A minibinder for the J domain of DnaJ

A loop histidine, the first residue of the conserved His-Pro-Asp motif, marks the binding site on the J domain of chaperone protein DnaJ from Rhodopseudomonas sp. J domains use this motif to stimulate their Hsp70 partners.

The target sequence is: CYYETLEVERNADDSTLKSAFRKLAMKWHPDRNPGDPQCEIKFKEINEAYEVLKDGDKRAAYDRYG

The starting minibinder, 86 residues long, is: SMSYEEQMKAEARKIFKLLEKLEDPEIARELKEFIALILKRFRELKAAGISPEELRREFEANMHFLKRLREILEEMVAEKEAAEAQ

Here is the predicted structure of the unmutated complex.
Amino acid sequence: CYYETLEVERNADDSTLKSAFRKLAMKWHPDRNPGDPQCEIKFKEINEAYEVLKDGDKRAAYDRYG
Amino acid sequence: SMSYEEQMKAEARKIFKLLEKLEDPEIARELKEFIALILKRFRELKAAGISPEELRREFEANMHFLKRLREILEEMVAEKEAAEAQ
């Protein structure tokens, strides 16, 4: 679930999504987690979640079809 | 042509200008420290002599992330300016 990935509620507004992405993306960034293969996976998941949820059309489709 | 480091610094300067407009000291401190880490890590990898292919991939990943941060900050500044115009 993308909302769980960003650690936000399903009704999160754009400001909440931006804040969550910024904080999580920096936390899991490879440069702060060198040598951790789970970091790369987590970082990719965070980027994917934000790309979908930040776009109103993609978010609406995701909420409908998952 | 600009070196990888010069290109990353140019993107960082755009971010720093946006941080000045945003006027949020906590966000500014966090991003400045993080960007300094990215640049320091990149210099360390180059000095360590990683392959040109690995250095290019590191540069591309760094630039992609910096551009994403810049886009988020541009949106935050635009929202702030729109709110102030009301």

All structures and binding outcomes here are computed predictions, with no affinity measurements behind them.

Two binder helices face the target. Helix 2 runs past target Arg22 and Met26 toward His29, Asp31 and Arg32. Helix 3 covers the target's aromatic Phe21, Phe43 and Tyr50 and reaches its charged Lys18, Glu51 and Lys54. Each design is made from, and compared with, the current lead, which at first is the starting sequence. All substitutions are in the binder.

1. Changing phenylalanine 34 to tyrosine, in helix 2, sends computed binding sharply down. Phe34 rests against target Met26, His29 and Arg32, whereas the variant cannot be placed reliably on the target. Tyrosine adds only a hydroxyl, which suggests that this spot tolerates extra polarity or length poorly.

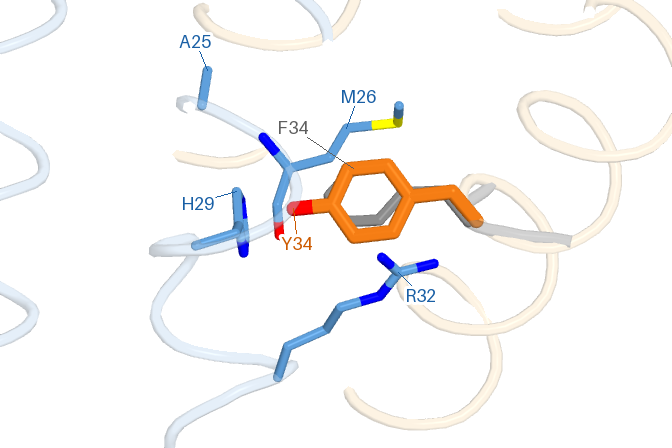
Phenylalanine 34 (gray) to tyrosine (orange), laid onto the earlier pose, with target Ala25, Met26, His29 and Arg32 in blue. Only one of the repeated predictions is pictured each time, with dashes for its possible hydrogen bonds; only those that persist from model to model count as bonds in the text.

2. Changing glutamate 58 to aspartate, in helix 3, leaves computed binding about level. Glu58 lies near the like charge of target Asp31, and so does Asp58. Shortening the side chain presumably leaves any repulsion in place, and the current lead keeps its glutamate.

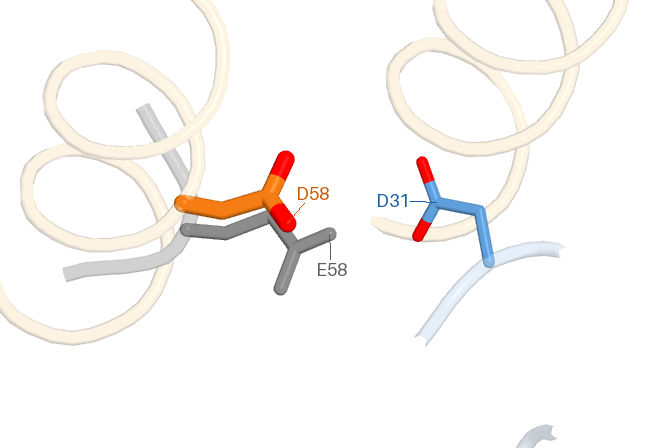
Glutamate 58 to aspartate, beside target Asp31.

3. With phenylalanine 34 to serine, the design is far less likely to bind, by the model. No dependable complex emerges. Small, polar serine probably cannot replace the ring's packing against target Met26, His29 and Arg32.

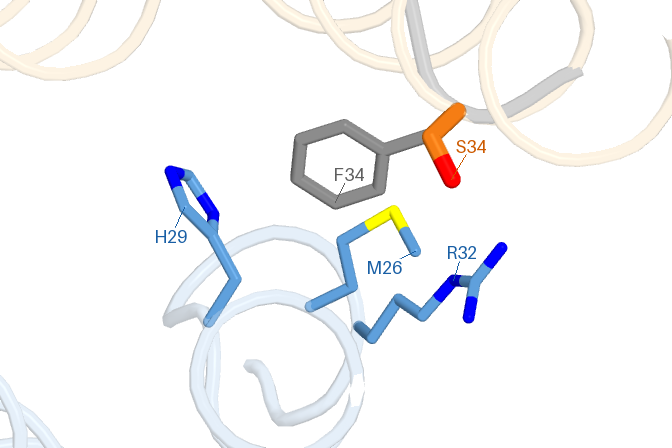
Phenylalanine 34 to serine, overlaid on the earlier pose near target Met26, His29 and Arg32.

4. The substitution of glutamate 75 to lysine, in helix 3, is predicted to destabilize the complex severely. Glu75 lies against target Lys18 and forms a salt bridge with it, while the variant's placement is uncertain. Reversing the charge would turn that attraction into repulsion, a likely cause of the loss.

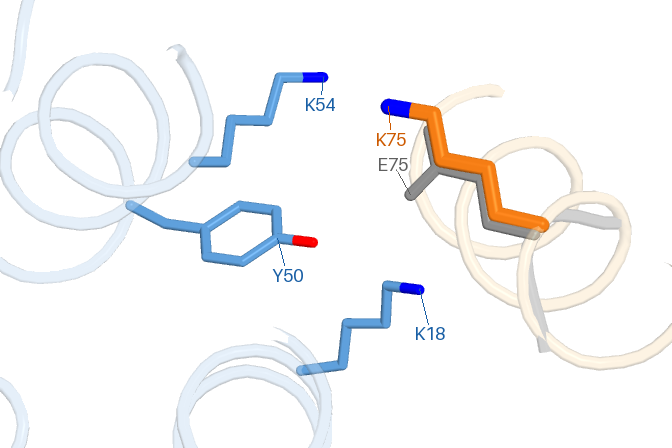
Glutamate 75 to lysine, overlaid on the earlier pose near target Lys18, Tyr50 and Lys54.

5. This design combines leucine 37 to phenylalanine with isoleucine 72 to lysine, and computed binding falls steeply. In the current lead, Leu37 on helix 2 touches target Asp31 and Arg32, and Ile72 on helix 3 sits among target Lys18, Phe21 and Tyr50. The variant has no clear binding mode. A ring could crowd the first site, or a positive charge could be unwelcome in the second, but the effects cannot be separated.

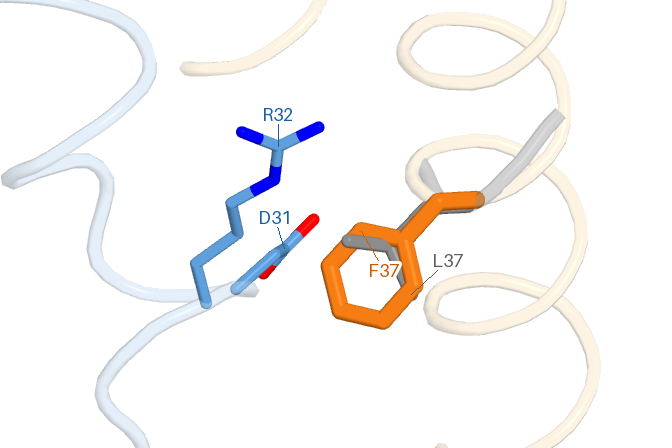
Leucine 37 to phenylalanine, overlaid on the earlier pose near target Asp31 and Arg32.

6. On changing glutamate 75 to aspartate, computed binding goes up. Asp75 preserves both the packing and the salt bridge with target Lys18, so the contacts alone do not explain the gain. A shorter, less flexible acid may give up less freedom on pairing, and the contrast with lysine suggests that the negative charge matters. This design becomes the current lead.

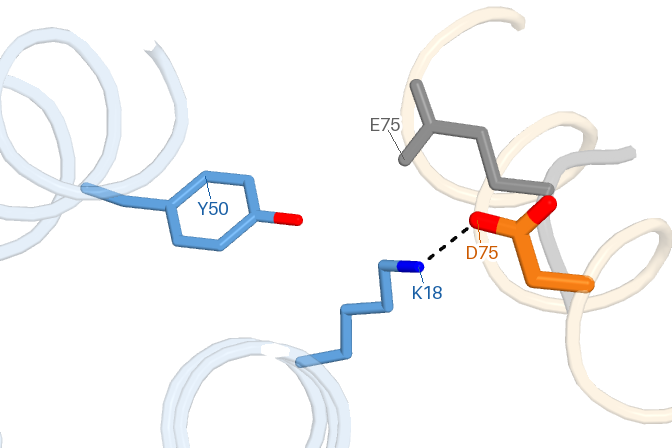
Glutamate 75 to aspartate, with target Lys18 and Tyr50.

7. Together, arginine 68 to threonine and leucine 69 to methionine, both in helix 3, are predicted to stabilize the complex. Thr68 retains the arginine's packing against target Phe21 and Tyr50 but gives up its hydrogen bond to Asn47 and salt bridge with Glu51. Leu69 has no consistent partner, whereas Met69 reaches target Phe21 and Arg22. Elsewhere, binder Leu31 leaves target Met26, and binder Phe65 leaves target Phe21 and Phe43. The methionine's reach may outweigh these losses, although neither substitution is tested alone. Both pass into the current lead.

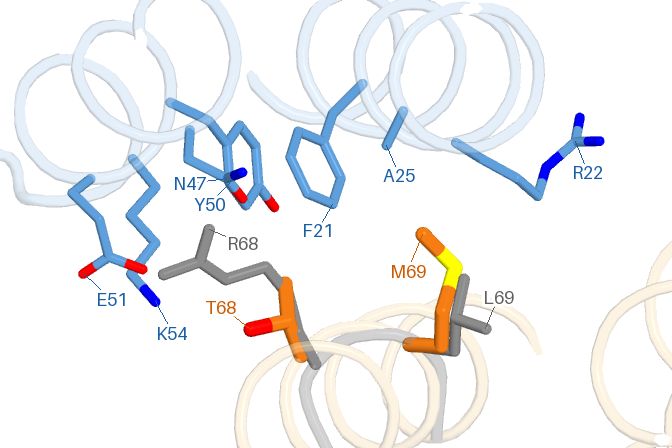
Arginine 68 to threonine and leucine 69 to methionine, with target Phe21, Arg22, Asn47, Tyr50 and Glu51.

8. Pairing glutamate 30 to tryptophan with isoleucine 72 to valine makes binding much less likely, by the model. Glu30, in helix 2, forms a salt bridge with target Arg22, and Ile72 contacts target Lys18, Phe21 and Tyr50. The variant finds no convincing position. Tryptophan trades charge for bulk and valine offers less nonpolar surface, so either or both could be responsible.

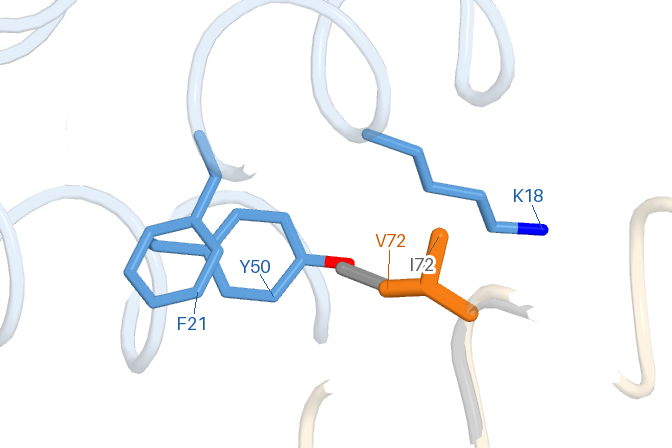
Isoleucine 72 to valine, overlaid on the earlier pose near target Lys18, Phe21 and Tyr50.

9. With arginine 41 to phenylalanine, in helix 2, computed binding goes down. Both side chains touch target Asp31, and the ring also reaches target Pro34. Binder Ile38 gains packing and binder Asn62 a hydrogen bond with target His29, while binder Leu37 loses target Asp31. Added contacts need not help: a positive side chain probably suits the neighboring acid better than a nonpolar ring does.

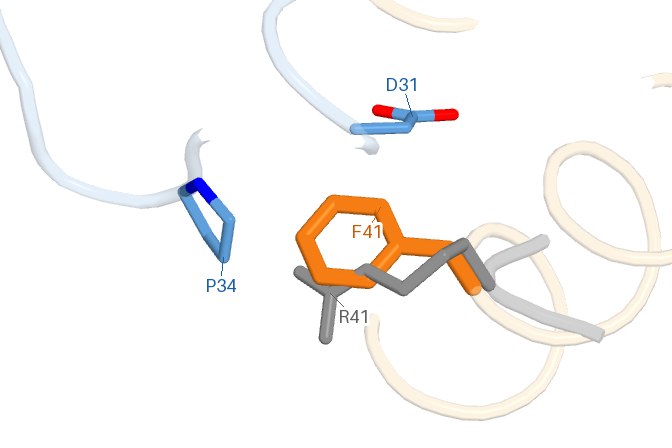
Arginine 41 to phenylalanine, with target Asp31 and Pro34.

10. Changing glutamate 71 to tyrosine, in helix 3, is predicted to destabilize the complex. Glu71 forms a salt bridge with target Lys54, whereas Tyr71 leans on target Lys18. The new packing apparently does not repay the lost charge pair.

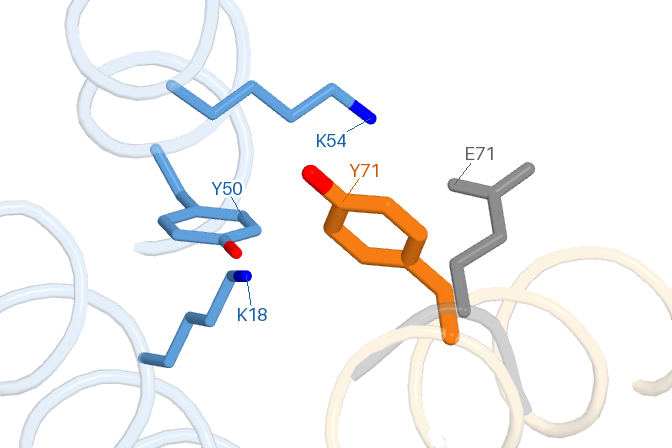
Glutamate 71 to tyrosine, with target Lys18, Tyr50 and Lys54.

11. Changing phenylalanine 34 to methionine sends computed binding sharply up. Met34 meets the same target residues as the ring: Met26, His29 and Arg32. Around it, binder Ile38, His64 and Phe65 gain contact with target His29, Glu51 and Phe43, respectively, although binder Glu30 loses its salt bridge with target Arg22. A slimmer side chain that is still hydrophobic may let both helices settle more closely. Met34 joins the current lead.

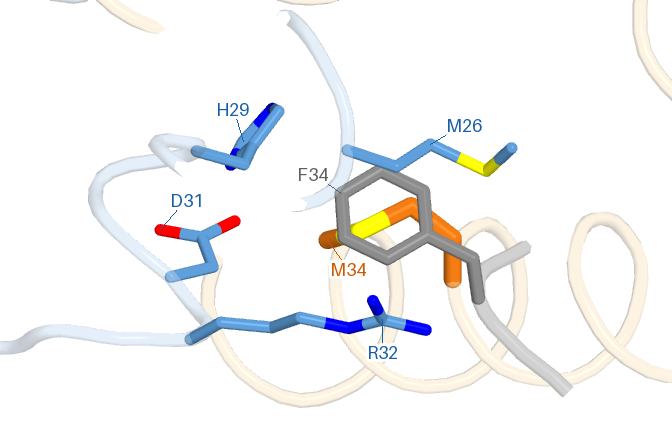
Phenylalanine 34 to methionine, with target Met26, His29, Asp31 and Arg32.

12. The substitution of methionine 34 to serine is predicted to destabilize the complex greatly. The packing against target Met26, His29 and Arg32 gives way to an ill-defined arrangement. As in design 3, serine seems too small and polar to fill this space.

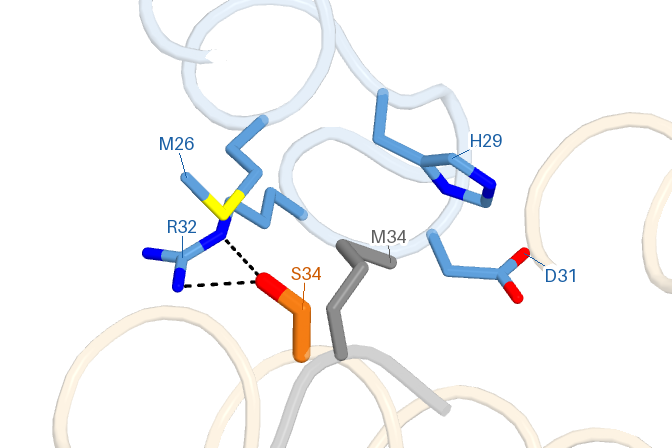
Methionine 34 to serine, with target Met26, His29, Asp31 and Arg32.

13. A design carrying isoleucine 27 to glutamate and glutamate 30 to phenylalanine, both in helix 2, is far less likely to bind, by the model. Position 27 exchanges packing against target Arg22 for a salt bridge with it. Phe30 touches target Met26, as Glu30 does, and adds Arg32. Binder Met76 also reaches target Arg22, but binder Met34 loses target Met26. That disturbance may be costly, though it cannot be assigned to either substitution.

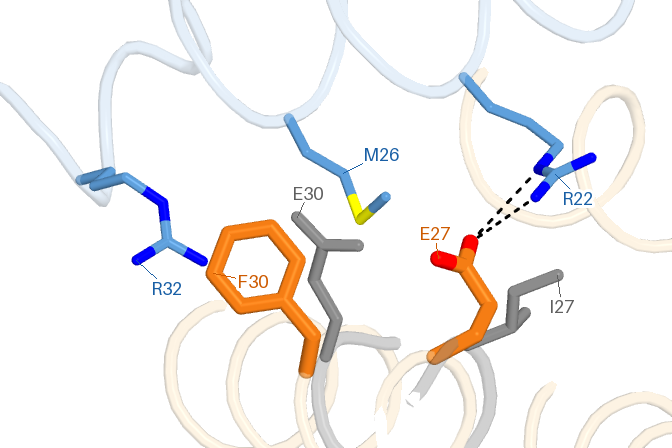
Isoleucine 27 to glutamate and glutamate 30 to phenylalanine, with target Arg22, Met26 and Arg32.

14. When glutamate 30 to serine accompanies methionine 34 to glutamine, computed binding drops a long way. Both original residues lie against target Met26, with Met34 extending to target His29 and Arg32, and the variant has no trustworthy pose. Glutamine is about methionine's size but polar, a plausible liability here, although the serine may also contribute.

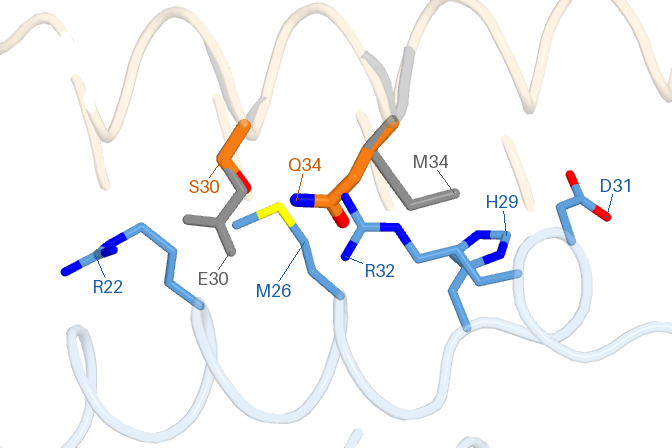
Glutamate 30 to serine and methionine 34 to glutamine, overlaid on the earlier pose near target Arg22, Met26, His29 and Arg32.

15. With methionine 34 to leucine, computed binding is essentially unchanged. Leu34 holds target Met26 and His29 but no longer reaches Arg32. Binder Leu31 and Ile38 pick up target Met26 and Asp31, respectively, while binder Glu30 and Leu37 lose target Met26 and Arg32, and binder Glu71 loses its salt bridge with target Lys54. Another medium-sized hydrophobic residue thus appears to serve about equally well. The current lead retains methionine.

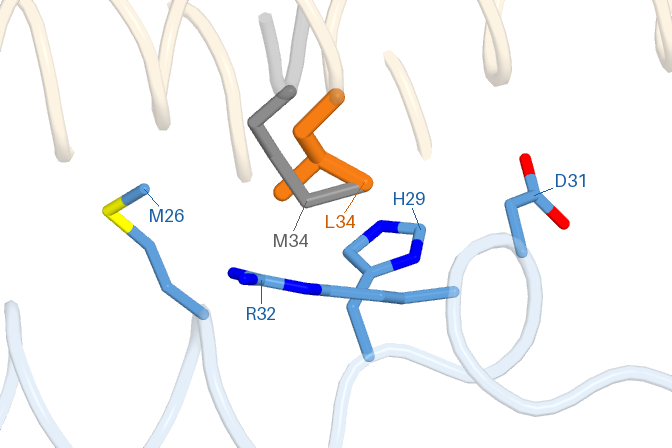
Methionine 34 to leucine, with target Met26, His29, Asp31 and Arg32.

16. Combining methionine 34 to histidine with isoleucine 38 to threonine is predicted to destabilize the complex strongly. Met34 and Ile38, a turn apart on helix 2, both contact target His29, and the variant cannot be positioned with confidence. Both replacements are more polar, which may spoil this shared packing, but their separate roles are unresolved.

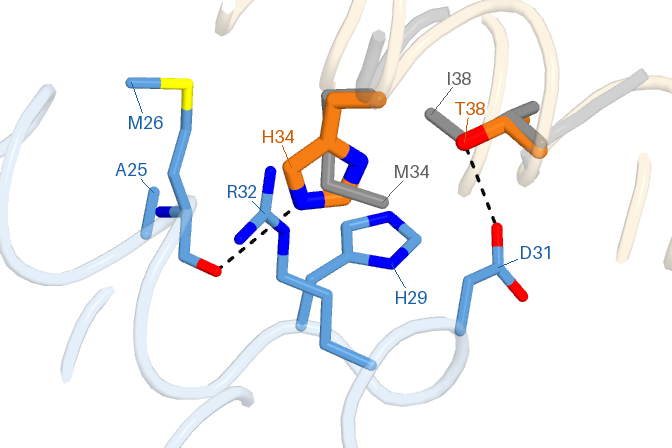
Methionine 34 to histidine and isoleucine 38 to threonine, with target Met26, His29, Asp31 and Arg32.

17. Changing isoleucine 38 to histidine makes the design much less likely to bind, by the model. Ile38 rests on target His29, whereas the variant yields no reliable complex. This single substitution shows that position 38 matters to the prediction in its own right, perhaps because a polar ring fits the loop less well than a branched hydrocarbon.

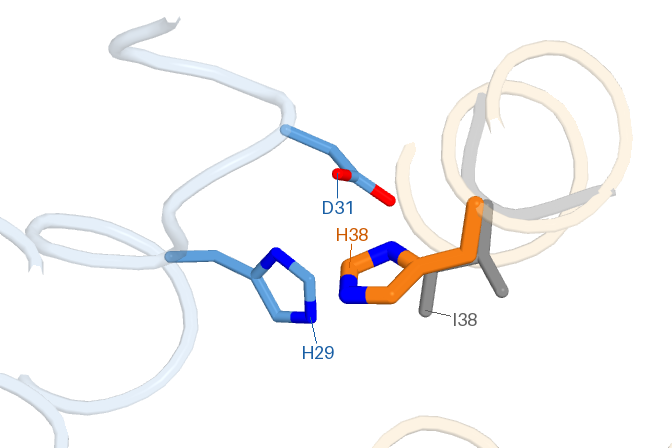
Isoleucine 38 to histidine, overlaid on the earlier pose near target His29 and Asp31.

18. On changing glutamate 30 to leucine, computed binding goes down heavily. Leu30 keeps the contact with target Met26, and binder Leu31 joins it there, so the contacts do not account for the decline. The acid may offer a longer-range attraction to target Arg22 and Arg32, consistent with the poor predictions for every design that removes it.

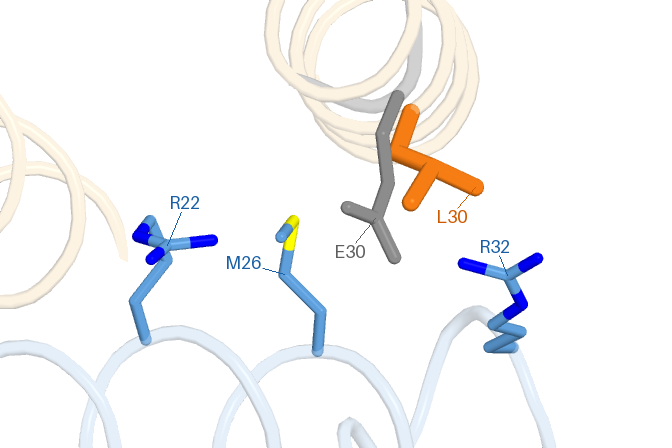
Glutamate 30 to leucine, with target Arg22, Met26 and Arg32.

19. The substitution of phenylalanine 65 to leucine, in helix 3, is predicted to destabilize the complex severely. Phe65 spans target Ala25, His29 and Phe43, while Leu65 touches target Phe21 instead. Binder Met34, His64 and Met69 also lose target Arg32, Glu51 and Phe21, respectively. The broad ring probably seats the binder in a way that supports contacts on both helices.

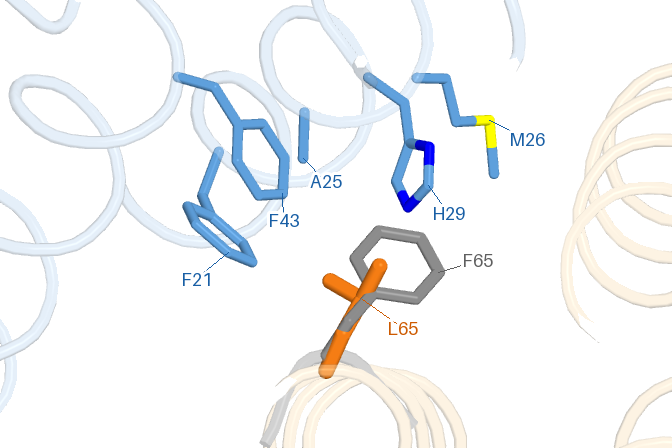
Phenylalanine 65 to leucine, with target Phe21, Ala25, Met26, His29 and Phe43.

The best design overall is design 11, whose predicted binding is far above that of the start and whose interface is modelled with confidence. It carries phenylalanine 34 to methionine, arginine 68 to threonine, leucine 69 to methionine and glutamate 75 to aspartate.

Its sequence is: SMSYEEQMKAEARKIFKLLEKLEDPEIARELKEMIALILKRFRELKAAGISPEELRREFEANMHFLKTMREILEDMVAEKEAAEAQ

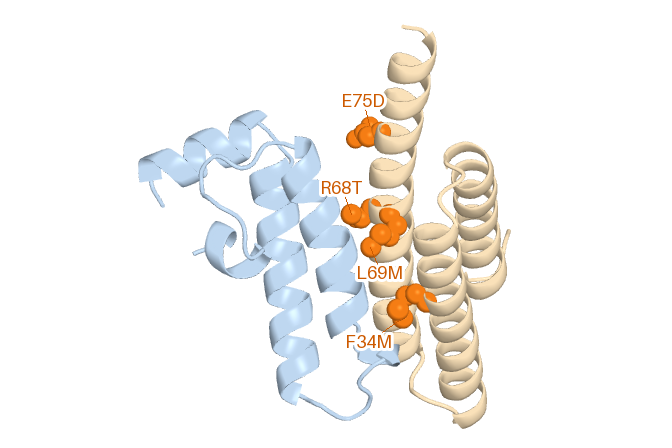
The whole final complex, with the target pale blue, the binder pale orange and the side chains that differ from the start as orange spheres.

For this target, the predictions favor a hydrophobic center with charged edges. Around target His29, they favor methionine or leucine at binder position 34, isoleucine at 38 and phenylalanine at 65. Over target Phe21, they favor binder Thr68 and Met69, supported only as a pair. Binder Ile72 completes that patch, and binder Ile27 and Leu37 extend the packing along helix 2, although none of these three is varied alone.

At the edges, the predictions favor an acid at binder position 75, preferably aspartate, facing target Lys18, along with glutamate at 71 for target Lys54, glutamate at 30 near the target's arginines, and arginine at 41 beside target Asp31. They argue against removing or reversing these charges, placing polar or aromatic residues at 34, putting histidine at 38, or trading the ring at 65 for leucine.